The starting design is a nanobody that lies across a patch of helix, strand and loop on its target, an FeS cluster biogenesis domain-containing protein from Bacillaceae. The structures and effects on binding described here are a prediction model's plausible guesses, not measurements.

Target: MSVNITFTDAAKEMLTPIVAESGRQLKLKYDTNGCGCLVDGVPALWLVDEADEDDLAVETNFVPVLLERSRLIFFDETMTIDVKPGTTVFQLKSPGQMLNGHMPLVKVGSGDER

Starting design: QVQLVESGGGLVQAGGSLRLSCAASGSLISAYIVGWYRQAPGKQRELVAAISSRDSTNYADSVKGRFTISRGNAKNTVYLQMNSLSVEDTAVYYCAATPNLDSVGSVREEDYKYWGQGTQVTVSS

Co-folded model of the target and the binder:
């Protein structure tokens, strides 16, 4: 399964200073919140220092985004990352559904966990 | 995906300096590992310098102390400052970039996904 991710202009504008200054990478994580219930996970947008062994880089119209090879089945083949108007909260959309309408950026590593 | 365009090459006298630029478009170069490679006539292409997305640097022994790789993220550009040039530095210089997929420690030439077209540097005596 191949995955196509597109950022809206609003999402790029919000993320550019964060990504450009840190040199860290964006990751679209399928977050099970430690429960181990794969069907109950939600997509999350993470900012990480390094890729994990299970990660692959997906080309986008912005920067490469990491996804977990073992969790690709939980994503759609075509997705858009947008930002809620007037906020700093992101949204993951696909044609015909909102995969996560409240997706804050989580900074992982270096003592920050969210 | 990212597109790379090198500039700043040309003819320079031995002992002189040049600054090469690698301008990126289509993505943010800060999200990539970037390497400068060079290929002299009749020789294999070789690494000159590399910079990680976190600004860690690596240099070939033949250029250490003379060349400096750096980022100008506000201009979406990576630079190679070349000082104390000699005729042995004559080559086509290529900028290359790849997303960081695994450990940051050893990116090989075949791991670079994106390449510029190259810029000629010629050092005369």
């Amino acid at each position: 399964m191949s995955v196509n991710i597109t950022f809206t202009d609003a999402a790029k504008e919000m993320l550019t200073p964060i990504v450009a200054e840190s040199g860290r990478q964006l990751k679209l994580k399928y977050d099970t919140n430690g429960c181990g219930c794969l069907v109950d996970g939600v997509p999350a947008l993470w900012l990480v220092d390094e890729a994990d062994e299970d990660d692959l880089a997906v080309e986008t119209n912005f920067v490469p985004v990491l996804l977990e090879r073992s969790r690709l089945i939980f994503f759609d083949e075509t997705m858009t990352i947008d930002v809620k108007p007037g906020t700093t909260v992101f949204q993951l959309k696909s044609p015909g559904q909102m995969l996560n309408g409240h997706m804050p950026l989580v900074k992982v590593g270096s003592g920050d966990e969210r | 995906q990212v597109q790379l365009v090198e500039s700043g090459g040309g003819l320079v006298q031995a002992g002189g300096s040049l600054r090469l630029s690698c301008a990126a478009s289509g993505s943010l170069i800060s999200a990539y590992i970037v390497g400068w490679y060079r290929q002299a006539p009749g020789k294999q292409r070789e690494l000159v310098a590399a910079i990680s997305s976190r600004d860690s640097t690596n240099y070939a022994d033949s250029v250490k102390g003379r060349f400096t790789i750096s980022r100008g993220n506000a201009k979406n550009t990576v630079y190679l400052q070349m000082n104390s040039l000699s005729v042995e530095d004559t080559a086509v210089y290529y900028c290359a970039a790849t997303p960081n997929l695994d450990s940051v420690g050893s990116v090989r030439e075949e791991d670079y996904k994106y390449w510029g077209q190259g810029t000629q540097v010629t050092v005369s005596s």

Residues are numbered sequentially along each chain, not by an antibody scheme. In the binder's CDR1 loop, Ser27 hydrogen-bonds to the backbone of target Phe62, while Leu28, Ala31 and Tyr32 cover a hydrophobic surface that includes target Val19, Phe62, Val63 and Pro64. In CDR2, Ser53 bonds to the backbone of target Gly23, and Arg54 forms a salt bridge with target Asp49. CDR3 reaches target Gln25, Ala57, Glu59 and Pro64. Each round is compared with the parent sequence, the best design up to that point.

Round 1 makes the replacement D55G in CDR2, and the variant ranks better. Neither residue holds a steady contact with the target, so contacts do not explain the gain. Glycine may let the loop turn more easily. Gly55 enters the parent sequence.

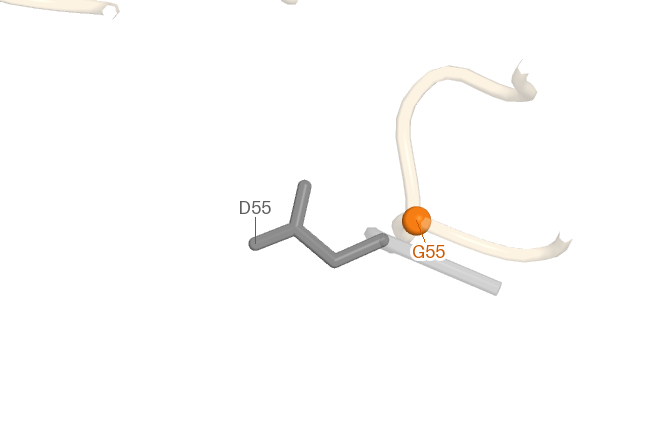
D55G, with the old side chain in gray and the new in orange; target residues, blue in the close-ups, are too distant to appear here. Only one of the repeated predictions is pictured each time, with dashes for its possible hydrogen bonds; only those that persist from model to model count as bonds in the text.

Round 2 tries N100D in CDR3, and predicted binding is far weaker. Binder Asn100 rests against target Gln25 and hydrogen-bonds to it through both backbone and side chain. Aspartate has a similar shape but adds a charge and lacks the amide donor, which may be why the variant has no reliable placement on the target. Asn100 stays.

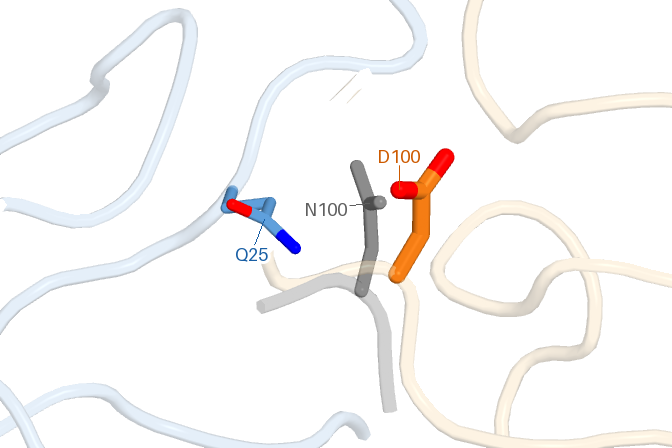
N100D beside target Gln25.

In round 3, G26Q in CDR1 is expected to hurt. Binder Gly26 only grazes target Asn61 and Phe62, yet with glutamine the docking becomes uncertain. The loop perhaps needs the small size or backbone freedom of glycine, which is retained.

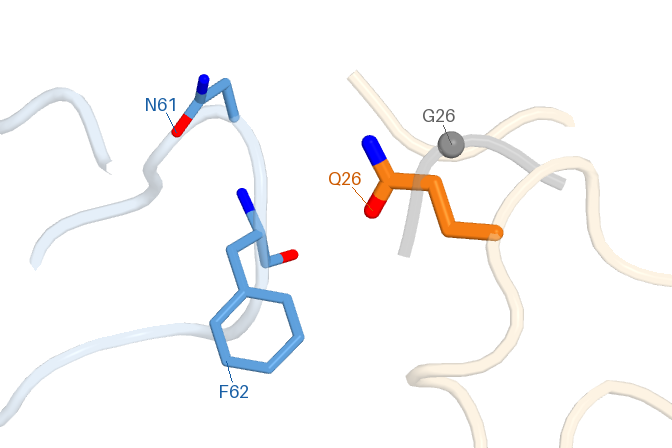
G26Q overlaid on the parent's pose, near target Asn61 and Phe62.

Round 4 introduces D102R in CDR3, which is predicted to bind far better. Neither side chain makes a lasting target contact, so no specific pairing accounts for this. The site is rich in acidic residues, including target Asp49, Asp55 and Glu59, and trading a negative charge for a positive one may improve longer-range attraction. Arg102 is carried forward.

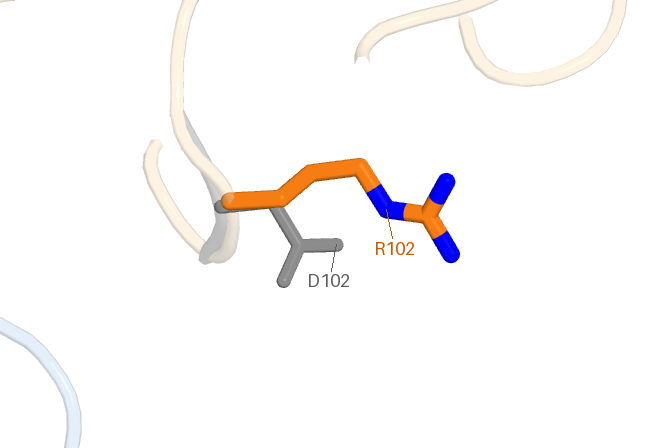
D102R, with no target residue near enough to draw.

Round 5 tests Y32F in CDR1, and it scores below the parent sequence. In the parent, binder Tyr32 lies on target Pro64 and hydrogen-bonds to target Glu59. Phenylalanine preserves the ring contact but loses the bond, and binder Tyr114 also stops packing against Glu59. The hydroxyl appears to help organize this corner of the interface, and tyrosine is kept.

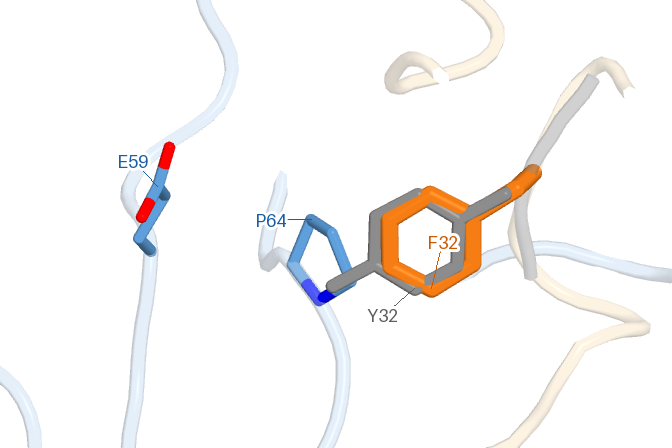
Y32F with target Glu59 and Pro64.

Round 6 places S27W in CDR1, and the design ranks far worse. The hydrogen bond from binder Ser27 to the backbone of target Phe62 disappears, and tryptophan merely skims the target loop from Glu59 to Phe62. The large ring seems to offer little in exchange, so the parent sequence stands.

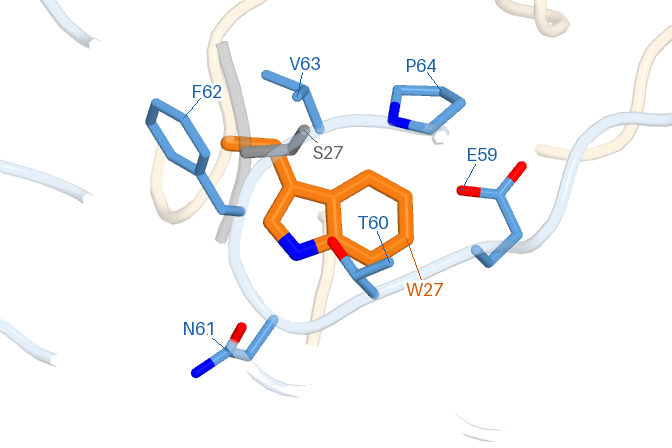
S27W along target Glu59 to Pro64.

With S56R in CDR2, round 7 leaves predicted binding about the same. Neither serine nor arginine engages the target steadily. Added positive charge apparently does not help everywhere, and the replacement is not adopted.

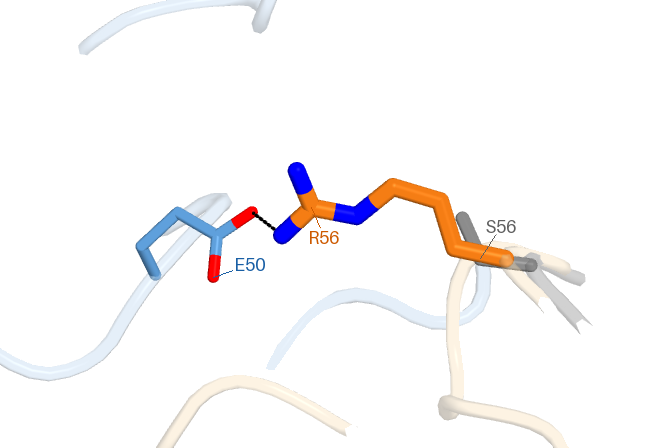
S56R near target Glu50.

Round 8 combines S27V/Y32K/R54E/L101Y and scores far below the parent sequence. The variant finds no dependable pose. It gives up the binder's Ser27 and Tyr32 hydroxyls, enlarges the side chain resting on target Ala57, and puts an acid where Arg54 paired with target Asp49. Repulsion there is plausible, but the effects cannot be separated, and the set is dropped.

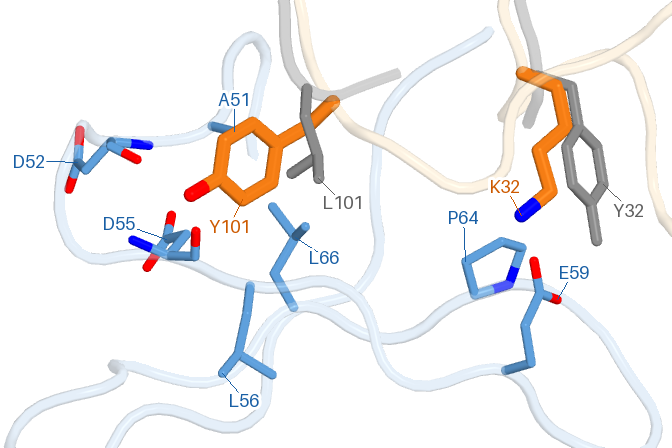
L101Y and Y32K overlaid on the parent's pose, with target residues including Leu56, Glu59 and Pro64.

Round 9 applies G26D/S27N/Y32L/L101F, and predicted binding is much weaker. The complex cannot be modelled with confidence. Leucine lacks the ring and hydroxyl that binder Tyr32 presents to target Pro64 and Glu59, but the changes facing target Phe62 and Ala57 may matter as much. None is kept.

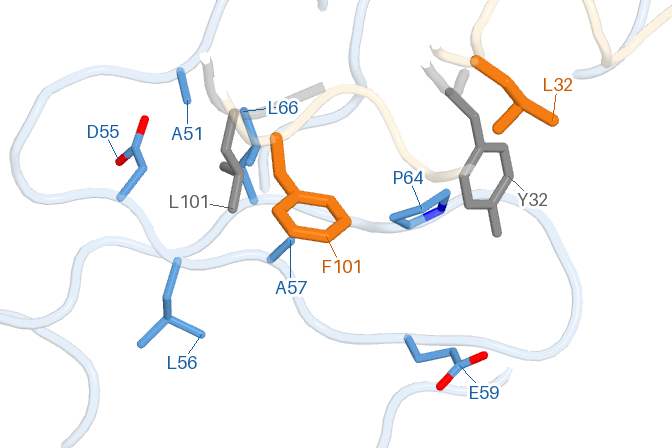
L101F and Y32L among target residues including Leu56, Ala57, Glu59 and Pro64.

Round 10 takes S27V alone, and it ranks worse. Valine leans on target Phe62 but cannot replace the serine's hydrogen bond. Binder Leu28 gains a backbone bond to Phe62, and binder Ser53 settles against target Gly23, which may be why the loss is smaller than with tryptophan. Ser27 remains.

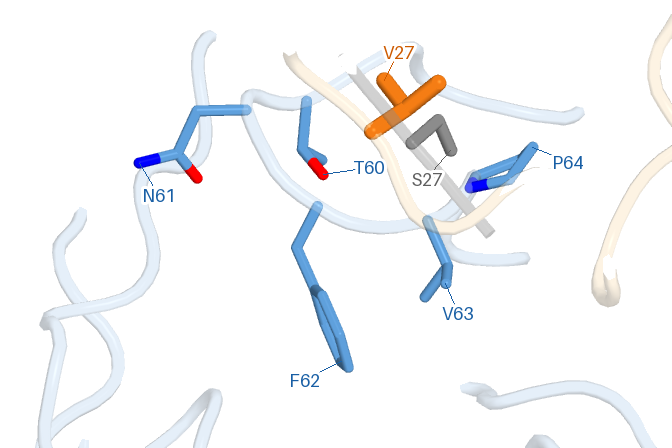
S27V beside target Thr60 to Pro64.

In round 11, S27T/Y32D/P99T/L101M is predicted to bind far worse. No convincing arrangement emerges. In the parent, binder Tyr32, Pro99 and Leu101 between them cover target Pro64 and Ala57. Polar replacements may spoil that cover, and Asp32 could repel target Glu59, though no single cause is isolated. The parent sequence is unchanged.

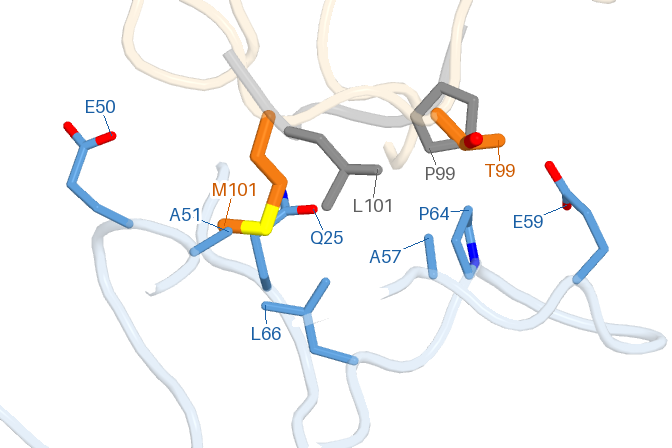
L101M and P99T overlaid on the parent's pose, with target residues including Gln25, Ala57 and Pro64.

Round 12 brings A31F/T98A/N100A/L101I into CDR1 and CDR3, and it scores above the parent sequence. Binder Ala31 touches only target Val63, whereas Phe31 packs against target Val19, Gln25, Leu26, Val63 and Pro64 and bonds to Gln25 through its backbone. Binder Ile101 adds target Leu56 to the Ala57 contact, Ala100 still rests on target Gln25, and position 98 has no steady contact either way.

Nearby, binder Leu28 shifts from target Val19 to Ala20. Binder Ser30 takes over the bond to the Ala20 backbone from framework Asn73, which now meets target Glu21, and binder Pro99 leaves target Pro64. Better filling of the hydrophobic patch is a likely explanation, but the credit belongs to the set, and all four replacements are carried forward.

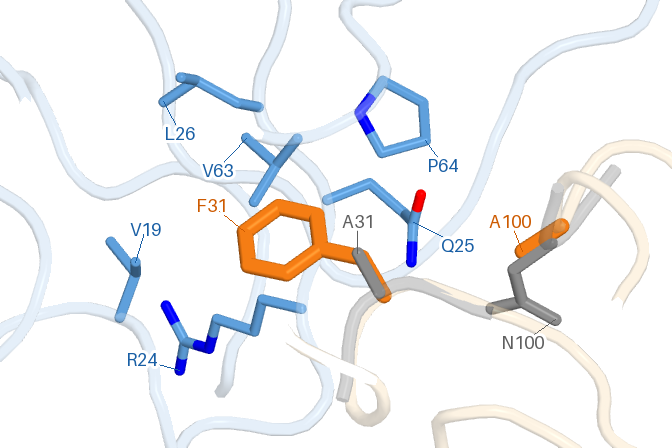
A31F and N100A with target Val19, Arg24, Gln25, Leu26, Val63 and Pro64.

Round 13 tries L28N/F31A/S53N/A100G, which is expected to hurt greatly. The pose becomes unreliable. The set strips the binder's Leu28 and Phe31 from the surface around target Val63 and alters positions 53 and 100, both in contact with target Gln25. Lost hydrophobic burial probably contributes, and the variant is discarded.

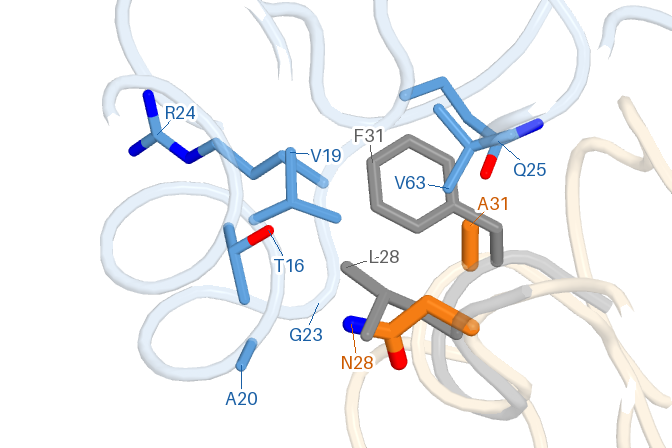
F31A and L28N with target residues including Val19, Ala20, Gln25 and Val63.

Round 14 makes R54H in CDR2, and the result ranks far worse. Binder Arg54 packs and forms a salt bridge with target Asp49, despite the like charge of target Arg24 nearby. Histidine, shorter and mostly neutral, yields no trustworthy pose. This suggests that arginine's reach and charge outweigh the repulsion, and it stays.

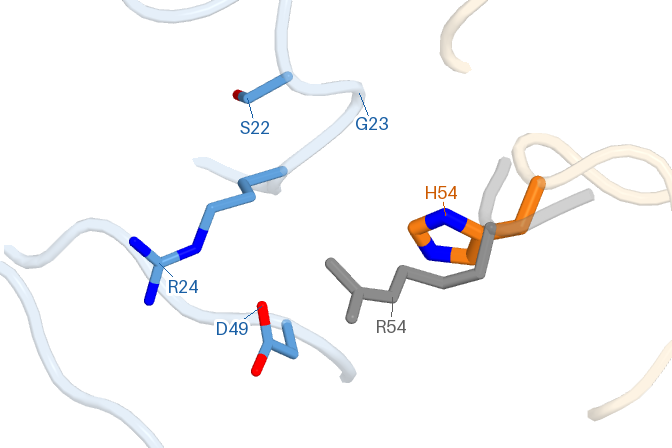
R54H with target Ser22, Gly23, Arg24 and Asp49.

In round 15, S27D makes predicted binding far weaker. The binder no longer docks convincingly. Serine can donate a hydrogen bond to the backbone of target Phe62, whereas a charged aspartate cannot and is costly to remove from water. With tryptophan and valine also ranking lower, the position appears to prefer a small, neutral donor, and Ser27 is retained.

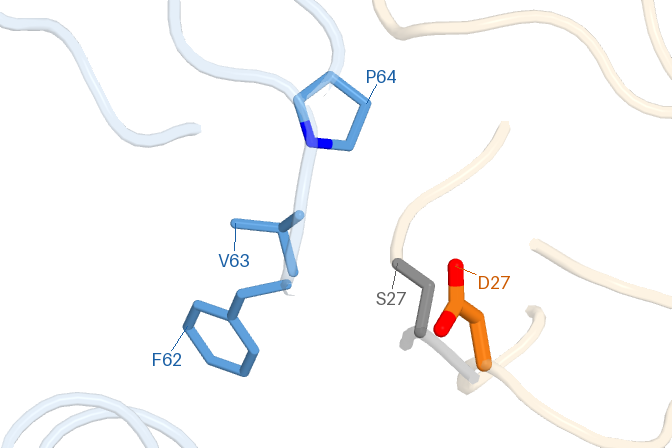
S27D next to target Phe62, Val63 and Pro64.

Round 16 tests F31Y/S53K/A100Y/I101M, and it scores far below the parent sequence. Its placement is uncertain. Binder positions 31, 53 and 100 all contact target Gln25 in the parent, and all grow here, so crowding is a reasonable guess. Methionine also alters the side chain facing target Leu56 and Ala57. The set is rejected.

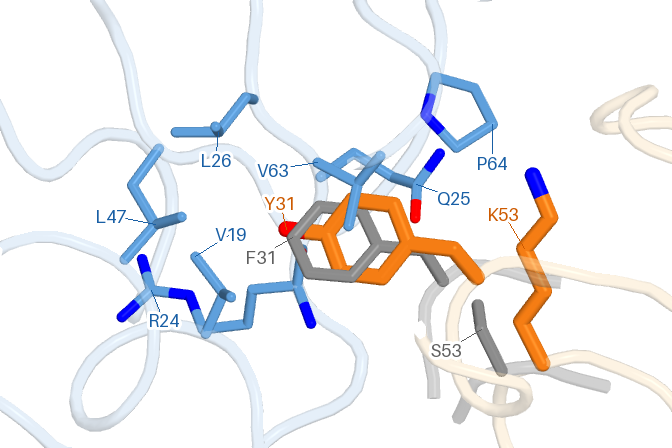
F31Y and S53K with target residues including Val19, Arg24, Gln25 and Leu26.

Round 17 introduces F31A/A100N/I101V/R102Y, and the design is predicted to bind much worse. Binder Ala31 keeps only target Val63 from the phenylalanine's broad footprint. Asn100 stays on target Gln25, Val101 meets target Ala51 and Leu56 but leaves Ala57, and Tyr102 has no steady contact. Binder Leu28 regains target Val19, while Ser30 and Asn73 lose their holds on target Ala20 and Glu21. Losing the ring at 31 and the charge at 102 may both count, and the parent sequence stands.

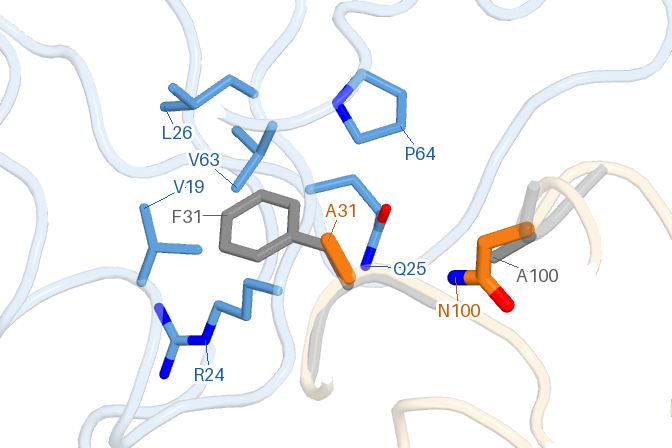
F31A and A100N with target residues including Val19, Gln25, Val63 and Pro64.

Round 18 combines S27W/S30L/S53T/I101L and ranks far worse. Binder Trp27 lies on target Phe62 and Val63, Leu30 lies on target Ala20, and Thr53 only brushes target Gly23 and Gln25, so each serine's hydrogen bonding is gone. Leu101 keeps the isoleucine's contacts. Binder Gln1 also loses its backbone bond with target Thr60, and Leu28 lifts from target Ala20 and Phe62. Added bulk seems a poor substitute for these bonds, and the set is not kept.

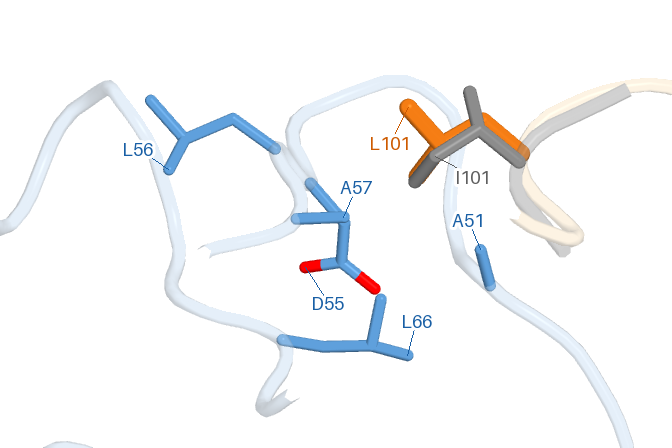
I101L with target Ala51, Asp55, Leu56, Ala57 and Leu66.

The best design is that of round 12, which carries A31F/D55G/T98A/N100A/L101I/D102R. It ranks far better than the start, and its interface is predicted with confidence.

Final design: QVQLVESGGGLVQAGGSLRLSCAASGSLISFYIVGWYRQAPGKQRELVAAISSRGSTNYADSVKGRFTISRGNAKNTVYLQMNSLSVEDTAVYYCAAAPAIRSVGSVREEDYKYWGQGTQVTVSS

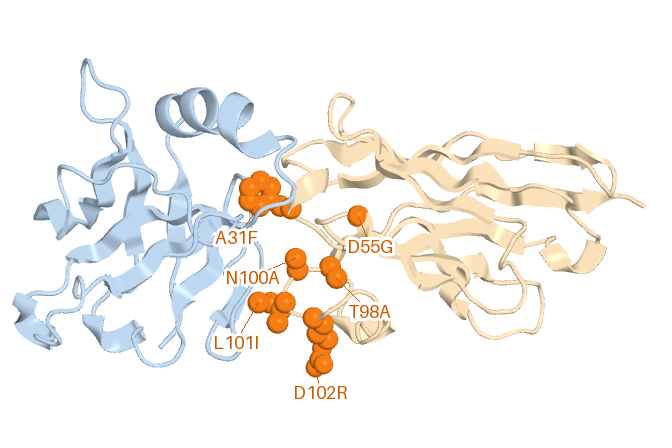
The final complex, with the target in pale blue, the binder in pale orange and side chains that differ from the start as orange spheres.

Against this target, the predictions favor a hydrophobic center. Binder Leu28 and Phe31 cover the patch around target Val19, Ala20, Leu26 and Val63, Ile101 sits on target Leu56 and Ala57, and a small Ala100 adjoins target Gln25, although these choices were tested only in groups. Around them, single replacements support specific polar contacts: Ser27 to the backbone of target Phe62, Tyr32 to target Glu59, and Arg54 to target Asp49. Binder Ser30 and Ser53 add bonds to the target backbone, with less direct evidence of their worth. Glycine at binder positions 26 and 55 and arginine at 102 are favored despite little or no contact. The predictions argue against aspartate at binder positions 27, 55, 100 and 102, against shrinking the hydrophobic center or crowding target Gln25, and against trading small hydrogen-bonding side chains for bulk.